# Fitting an antibody to a charged helical surface on a phage J domain-containing protein

The target, a J domain-containing protein from an uncultured Caudovirales phage, presents a mostly helical site where aromatic and aliphatic side chains lie among arginines and carboxylates. An antibody must cover the nonpolar groups while leaving each nearby charge either a partner or access to water.

Target sequence: MTPHELEDIYRAATALSRDRATDEVLRRMEQAYIEKWKMSHPDRGDDRDDAYRMVRAIGEFRNELTALAAEPTVTAFNRRLKRGP

Starting antibody Fv: VH: DVQLQESGPSLVKPSQTLSLTCSVTGDSITSKDWSWIRKFPGNRLEYMGYVDVGGNTYYNPSLKSRISITRDTSKNQYYLDLNSVTTEDTATYYCANLIGEYWGQGTLVTVSA VL: DIVLTQSPATLSVTPGNSVSLSCRASQSISSLFHWYQQKSHESPRLLIKFISNLESGIPSRFSGSGSGTDFTLSINSVETEDFGMYFCQQESYFPYTFGGGTKLEIK

Here is the predicted structure of the unmutated complex.
């Protein structure tokens, strides 16, 4: 990927991290899965754990987006590859 | 209701492998993600790692290749193996589900010659 | 690793008064941030999930707030059963980490 392509990606990430519609969608999805988690029975693992994993995935998306927006170089891409699940 | 209980030795010699068992009742071991967490003297908590429902494992880099977490679905148990222990591995070891809703009572493991 | 710094280390309070416990992250983290209580000779007990969501069975006098790097656990009208250790935890970046704890004790 060229330096210009990386710069375009960083600008797009900054725009998405500030986009109110994107933020609202993520917030609604996060809240919906938190509500599913709250309504699930603690002893029923699949639905409860799936809701938790969805909240975790949404948070990871926000974190990766913020990291990409803050990174002016290829280092942001390499940092993503080293993150755990 | 889900219950977890740690079992294993309370004393391990340096350079040996610390092996602990977490017995799970009230749910299938394959329905949740299961973790090991330890508390050092001085109240410092460390997240050691976990195994997900698919059997994939995730380990704290600070423990590197010393740690192994495994499951036995027929016994509804999961395990911690920590190789090459030193006195710095002396801690209370907890098993818990990933989300932290259920915890075992904790087991103190002392590493001493 | 993300460092969570809890302050104060010890908080003395008279029952009936309200308190706030602080947790600061070394970098911005997501909603994957939780609070635990641990009393002497007990296992940790989940209080609050995802910054502000009370776990089932936790009294409503507990509340959580914050974002980014700054998080707060508030206890309105502290009761005698609330004394003990409080830990914050982040699950935004692996390895997941805990704060050093705040001891809540009777004044």
């Amino acid at each position: 990927m060229t330096p210009h392509e990386l710069e375009d990606i960083y600008r797009a990430a900054t725009a998405l991290s500030r986009d109110r519609a994107t933020d609202e969608v993520l917030r609604r999805m996060e809240q919906a899965y938190i509500e599913k988690w709250k309504m699930s029975h603690p002893d029923r693992g699949d639905d409860r754990d799936d809701a938790y994993r969805m909240v975790r995935a949404i948070g990871e998306f926000r974190n990766e987006l913020t990291a990409l927006a803050a990174e002016p170089t290829v280092t942001a891409f390499n940092r993503r590859l080293k993150r755990g699940p | 209701d889900v219950q977890l209980q740690e079992s294993g030795p309370s004393l391990v010699k340096p350079s040996q492998t610390l092996s602990l068992t977490c017995s799970v009742t009230g749910d299938s071991i394959t329905s949740k993600d299961w973790s090991w967490i330890r508390k050092f003297p001085g109240n410092r908590l460390e997240y050691m790692g976990y195994v997900d429902v698919g059997g994939n494992t995730y380990y704290n880099p600070s423990l590197k290749s010393r740690i192994s977490i495994t499951r036995d679905t027929s016994k509804n148990q999961y395990y911690l193996d920590l190789n090459s222990v030193t006195t710095e591995d002396t801690a209370t070891y907890y098993c818990a589900n990933l989300i932290g809703e259920y915890w075992g009572q904790g087991t103190l493991v002392t590493v001493s010659a | 690793d993300i460092v969570l710094t809890q302050s104060p280390a010890t908080l003395s309070v008279t029952p009936g008064n309200s308190v706030s416990l602080s947790c600061r992250a070394s970098q911005s983290i997501s909603s994957l941030f939780h609070w635990y209580q641990q009393k002497s000779h007990e296992s940790p007990r989940l209080l609050i999930k995802f910054i502000s969501n009370l776990e089932s069975g936790i009294p409503s006098r507990f509340s959580g707030s914050g974002s980014g790097t700054d998080f707060t656990l508030s206890i309105n009208s502290v009761e005698t059963e609330d004394f003990g250790m409080y830990f914050c935890q982040q699950e935004s970046y692996f390895p997941y980490t805990f704060g050093g704890g705040t001891k809540l004790e009777i004044k």

Residues are numbered sequentially along each chain, not by an antibody scheme. All structures and effects described here come from calculation rather than experiment.

In the starting model, light-chain F50 lies against target I34, W37, Y52 and V55, and light-chain L32 covers target V55 and R56. Heavy-chain D33 forms a salt bridge with target R53, while heavy-chain E101 and light-chain E55 both pair with target R48. Each mutant is compared with the reference, the best design so far, beginning with this one.

## Light-chain S31->G and L32->M

Computed binding goes down with S31->G and L32->M in CDR-L1. In the reference, the serine hydrogen-bonds to target E30 and the leucine rests on target V55 and R56. Glycine has no hydroxyl to offer and methionine is more flexible than leucine, but the mutant cannot be placed reliably, so the cause stays uncertain.

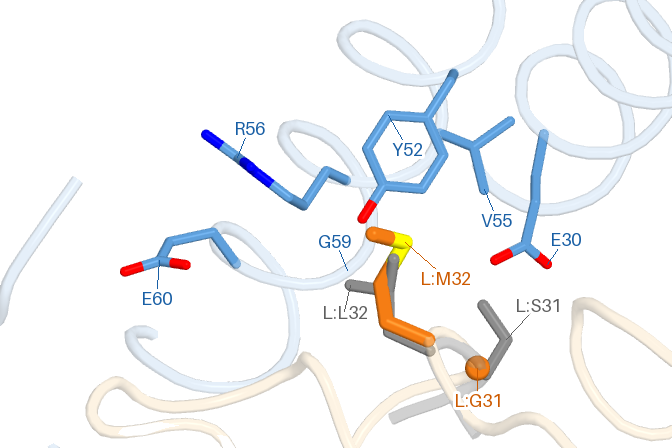
Light-chain S31->G and L32->M are overlaid on the reference pose, with old side chains gray, new ones orange and target residues, including E30, V55 and R56, blue. Throughout, dashed lines are the polar contacts of just the one model drawn; the text goes by what most predictions agree on, which may be fewer bonds.

## Light-chain E91->S

E91->S in CDR-L3 is disfavored by the calculation. The glutamate both lies against target Y52 and hydrogen-bonds to it. Serine is probably too short to do the same, although there is no trustworthy model of the mutant complex to confirm this.

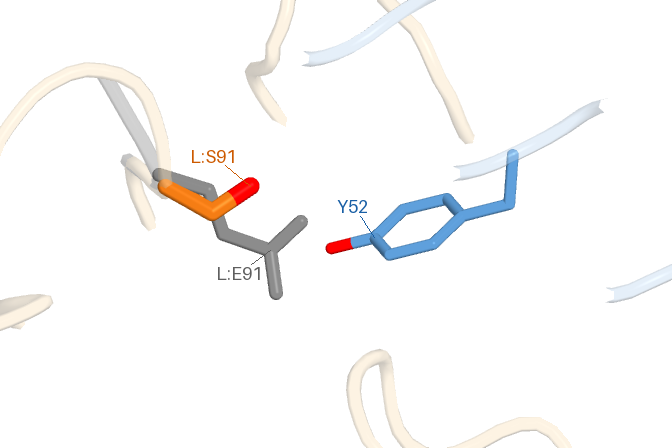
Light-chain E91->S is superimposed on the reference pose beside target Y52.

## Light-chain L32->K

The single mutation L32->K underperforms in silico. It replaces the leucine covering target V55 and R56, and leaves the binding geometry uncertain. A positive charge is plausibly a poor match for a valine and an arginine, though losing leucine's shape may be enough.

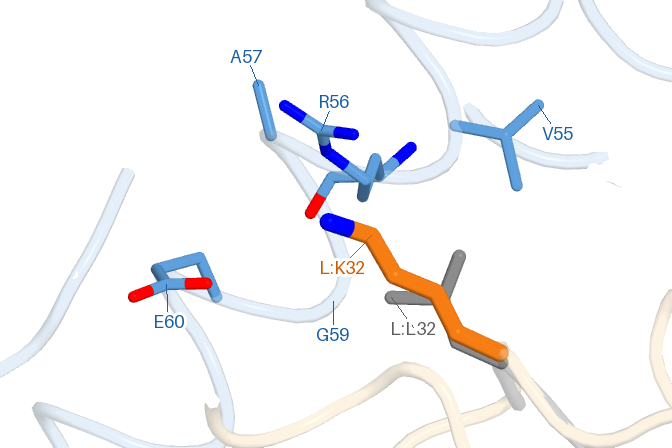
Light-chain L32->K is laid onto the reference pose near target V55, R56 and E60.

## Heavy-chain D33->L with light-chain L32->F and Y93->K

Combining heavy-chain D33->L with light-chain L32->F and Y93->K lowers computed binding. The first mutation removes the carboxylate that pairs with target R53, and the others replace side chains resting on target V55, R56 and N63. No dependable pose emerges, and the three effects cannot be separated.

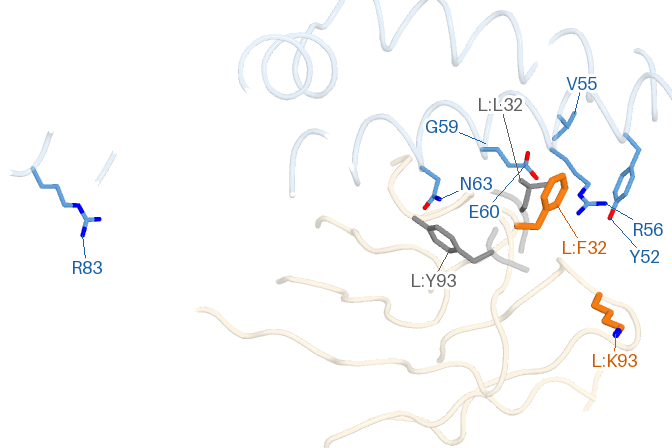
Light-chain L32->F and Y93->K appear with target residues including V55, R56 and N63.

## Light-chain I29->V and S92->V

With I29->V and S92->V, computed binding is about the same, and the reference stays. Light-chain position 29 has no persistent target contact in either form. At light-chain position 92, a backbone hydrogen bond to target N63 gives way to a glancing touch, and light-chain K49 now sits near the similarly charged target R48. These apparent drawbacks bring no clear net cost.

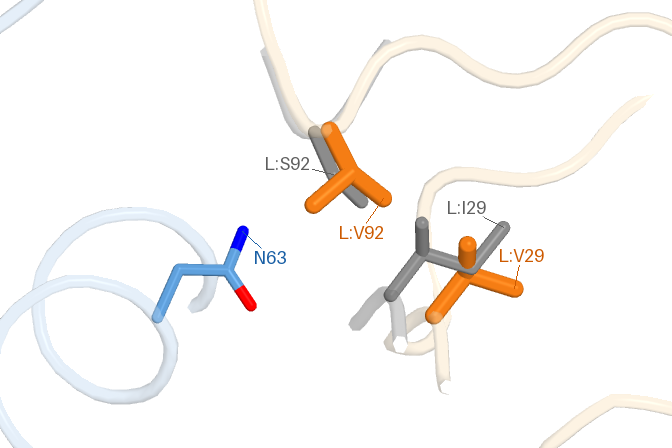
Light-chain I29->V and S92->V are shown with target N63.

## Heavy-chain L98->M with light-chain E55->D

The pair of heavy-chain L98->M and light-chain E55->D is favored by the calculation and becomes the reference. In CDR-H3, the leucine lies on target Y52, whereas the methionine lies on target R56, whose long side chain may suit a flexible nonpolar partner. In CDR-L2, the shorter aspartate keeps the salt bridge to target R48. Light-chain Y93 also gains a hydrogen bond to target N63. Either mutation could account for the gain.

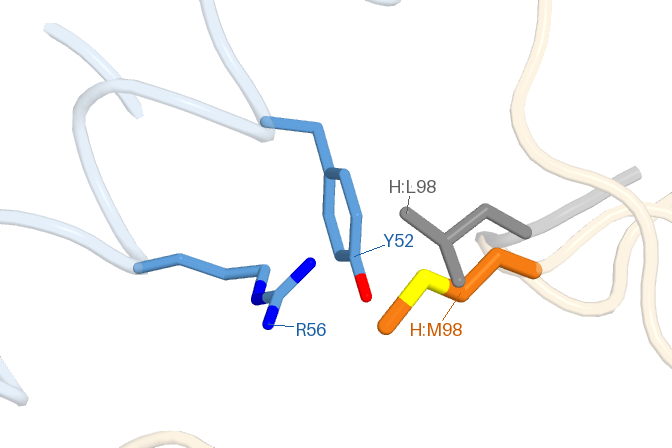
Heavy-chain L98->M is drawn with target Y52 and R56.

## Light-chain L32->V

L32->V sends computed binding down. Valine remains nonpolar but is one carbon shorter, so it may not span target V55 and R56 as leucine does. The mutant's placement is unresolved, yet the result suggests that hydrophobicity alone is not enough here.

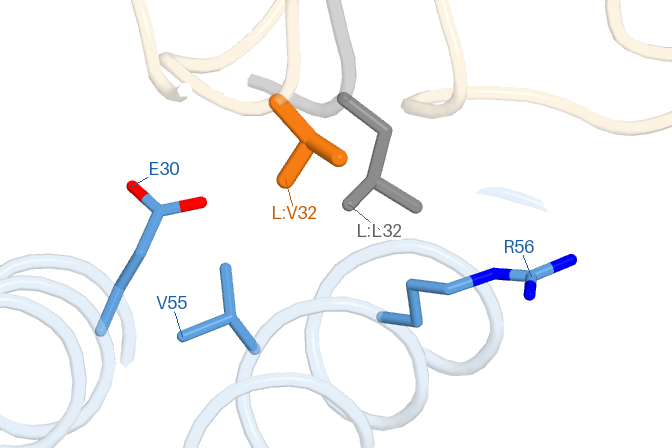
Light-chain L32->V appears with target E30, V55 and R56.

## Light-chain S92->N

S92->N in CDR-L3 outperforms the reference in silico and is carried forward. Asparagine retains the backbone hydrogen bond to target N63 and adds another through its side chain. Amides pair well because each can both donate and accept, which may explain the gain. Meanwhile, light-chain Y93 loses its own bond to target N63, and light-chain E91 gains packing against target Y52.

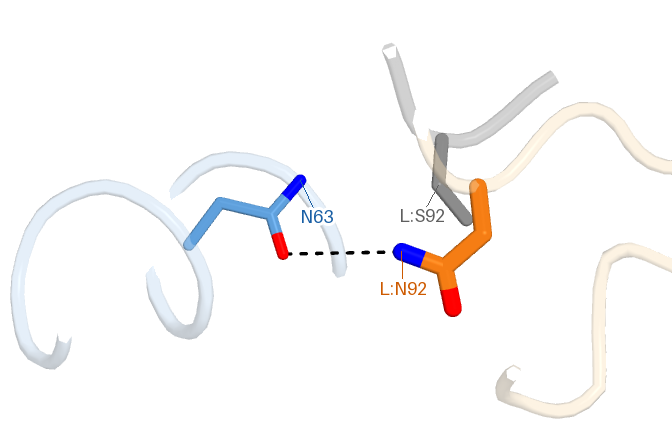
Light-chain S92->N is shown beside target N63.

## Light-chain Y96->F

Y96->F in CDR-L3 leaves computed binding essentially level and is not kept. Removing the hydroxyl removes a hydrogen bond to target R56, and the remaining ring only grazes that arginine. The bond seems to be worth little, perhaps because water can serve as a substitute partner.

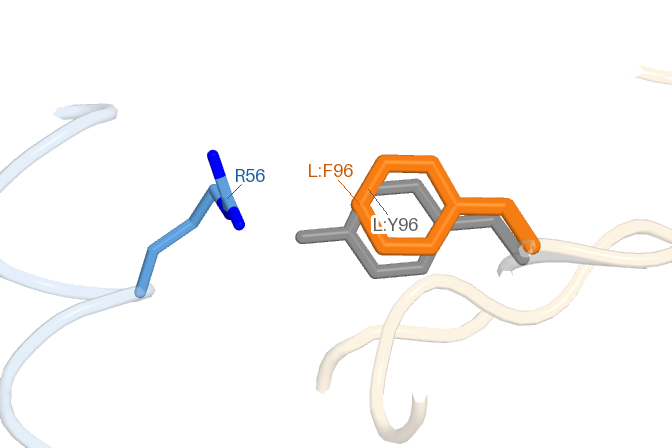
Light-chain Y96->F is drawn next to target R56.

## Heavy-chain D33->Y and M98->E

Together, D33->Y and M98->E are strongly disfavored by the calculation. The tyrosine trades a salt bridge with target R53 for packing against target R53 and R56. The glutamate forms its own bridge to target R53 and contacts target Y52, but also approaches the negative target D49. Light-chain K49 and E91 both lose their packing on target Y52. Charge repulsion and looser packing probably outweigh the replacement bridge.

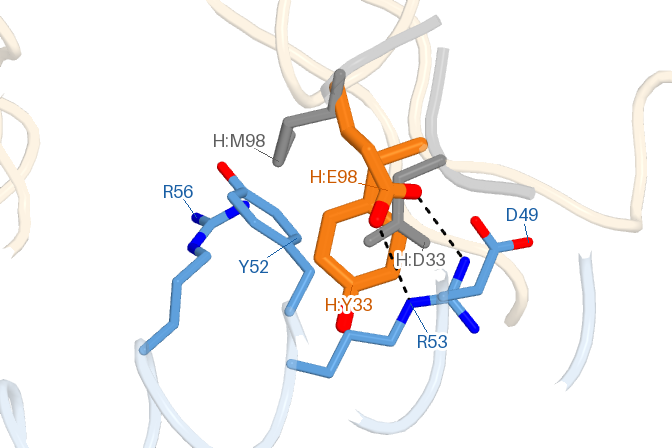
Heavy-chain D33->Y and M98->E appear with target D49, Y52, R53 and R56.

## Heavy-chain I99->N with light-chain Y93->S

With heavy-chain I99->N and light-chain Y93->S, computed binding goes up, and both enter the reference. The CDR-H3 isoleucine simply rests against target D49 and Y52. Asparagine stays on target Y52 while hydrogen-bonding to target W37 and D49, plausibly a better match for an indole NH and a carboxylate.

The new serine hardly reaches target N63. Elsewhere, hydrogen bonds form from the heavy-chain M98 backbone to target Y52 and from light-chain S30 to target E30, while those from the side chains of light-chain N92 and Y96 disappear. Neither mutation can be credited alone.

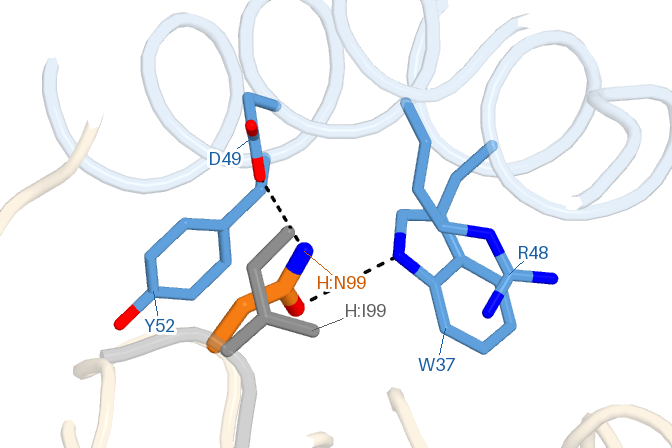
Heavy-chain I99->N is shown among target W37, R48, D49 and Y52.

## Heavy-chain N99->T with light-chain F50->Y and L54->I

The mutant carrying heavy-chain N99->T and light-chain F50->Y and L54->I underperforms in silico. Threonine still touches target Y52 but lacks the hydrogen bonds to target W37 and D49. In CDR-L2, the tyrosine loses phenylalanine's contact with target Y52, while position 54 only brushes target W37 either way. The first two mutations are therefore the likelier causes.

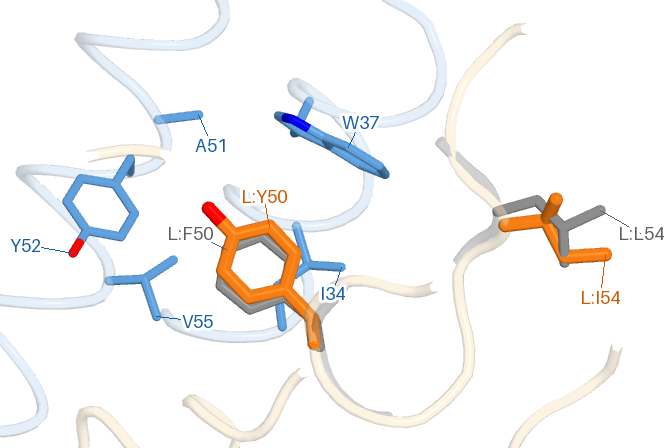
Light-chain F50->Y and L54->I are drawn with target residues including I34, W37, Y52 and V55.

## Light-chain K49->R and F50->M

K49->R and F50->M bring computed binding down sharply. The framework arginine keeps target W37, loses target Y52 and places its charge near target R48. Methionine reaches target I34 and Y52 but no longer W37 or V55, suggesting that a thin chain cannot replace a broad ring. Heavy-chain N99 also loses its hydrogen bond to target W37.

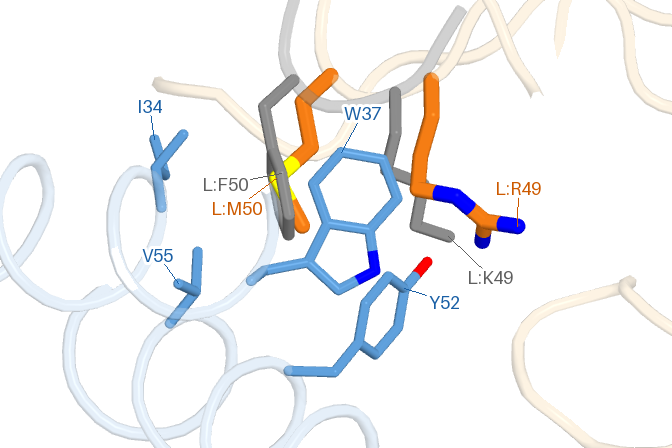
Light-chain K49->R and F50->M appear with target I34, W37, Y52 and V55.

## Heavy-chain E101->R with light-chain F94->P and Y96->F

Heavy-chain E101->R with light-chain F94->P and Y96->F is favored by the calculation, and all three are kept. The CDR-H3 glutamate pairs with target R48 but lies near the negative target D49. Arginine escapes that repulsion and rests on target P42, yet gives up the salt bridge and puts a positive charge near target R48.

In CDR-L3, the proline only skims target N63 and the phenylalanine target R56, although proline may stiffen the loop. Heavy-chain V53 gains contact with target R53. These contacts do not clearly explain the improvement.

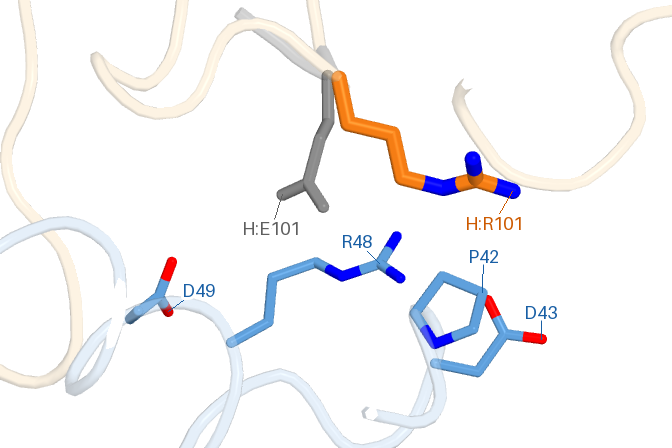
Heavy-chain E101->R is shown with target P42, D43, R48 and D49.

## Heavy-chain D33->E and Y50->V with light-chain L32->I

After heavy-chain D33->E and Y50->V and light-chain L32->I, computed binding falls. Glutamate preserves the bridge to target R53, and isoleucine still covers target V55 and R56. The CDR-H2 valine, however, loses both the tyrosine's hydrogen bond and its packing with target R56. That is the most visible loss, though contacts elsewhere with target W37, Y52 and R53 also disappear.

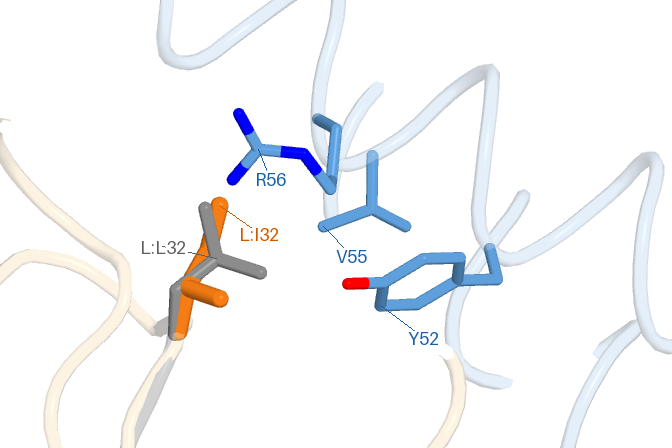
Light-chain L32->I is drawn with target Y52, V55 and R56.

## Light-chain S31->K and F50->L

S31->K with F50->L underperforms in silico by a wide margin. Lysine makes fuller contact with target E30 and I34, but leucine lets go of target W37 and V55, as methionine does at this position. Target Y52 also changes partners, gaining light-chain L32 and H34 while losing packing from heavy-chain M98 and N99 and light-chain E91. The phenylalanine may thus help organize the surrounding interface.

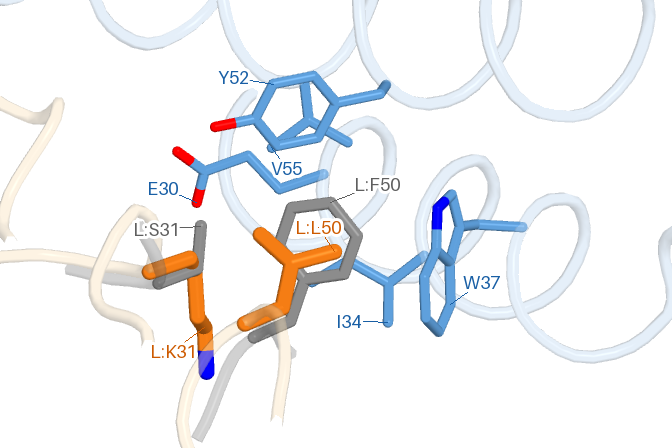
Light-chain S31->K and F50->L appear with target E30, I34, W37, Y52 and V55.

## The resulting design

The best design is the mutant that introduces heavy-chain E101->R, and its predicted binding is far better than that of the start. In all, it carries heavy-chain L98->M, I99->N and E101->R, and light-chain E55->D, S92->N, Y93->S, F94->P and Y96->F.

Final sequences: VH: DVQLQESGPSLVKPSQTLSLTCSVTGDSITSKDWSWIRKFPGNRLEYMGYVDVGGNTYYNPSLKSRISITRDTSKNQYYLDLNSVTTEDTATYYCANMNGRYWGQGTLVTVSA VL: DIVLTQSPATLSVTPGNSVSLSCRASQSISSLFHWYQQKSHESPRLLIKFISNLDSGIPSRFSGSGSGTDFTLSINSVETEDFGMYFCQQENSPPFTFGGGTKLEIK

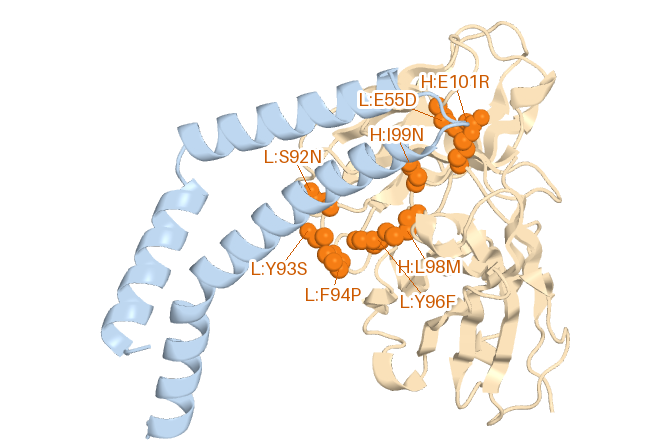
The whole final complex shows the target in pale blue and the antibody in pale orange, with side chains that differ from the start as orange spheres.

## What this target wants from a binder

The predictions favor a closely fitted nonpolar center. Phenylalanine at light-chain position 50 spans target I34, W37, Y52 and V55, and leucine at light-chain position 32 covers target V55 and R56. Every mutant replacing either fares worse, although only light-chain L32->K and L32->V are tested alone. Light-chain E91 and heavy-chain M98 add long side chains against target Y52, and heavy-chain Y50 offers target R56 a ring and a hydroxyl.

Around that center, the calculations favor matched polar partners: carboxylates at heavy-chain position 33 and light-chain position 55 for target R53 and R48, and asparagines at heavy-chain position 99 for target W37 and D49 and at light-chain position 92 for target N63. Only light-chain S92->N is shown to help by itself, and heavy-chain R101 is supported only alongside its companion mutations. The hydroxyl at light-chain position 96 appears dispensable.

The predictions argue against shrinking the central side chains or giving up their rings. They also caution against a carboxylate at heavy-chain position 98, near target D49, and an arginine at light-chain position 49, near target R48, though each is seen only with a second mutation.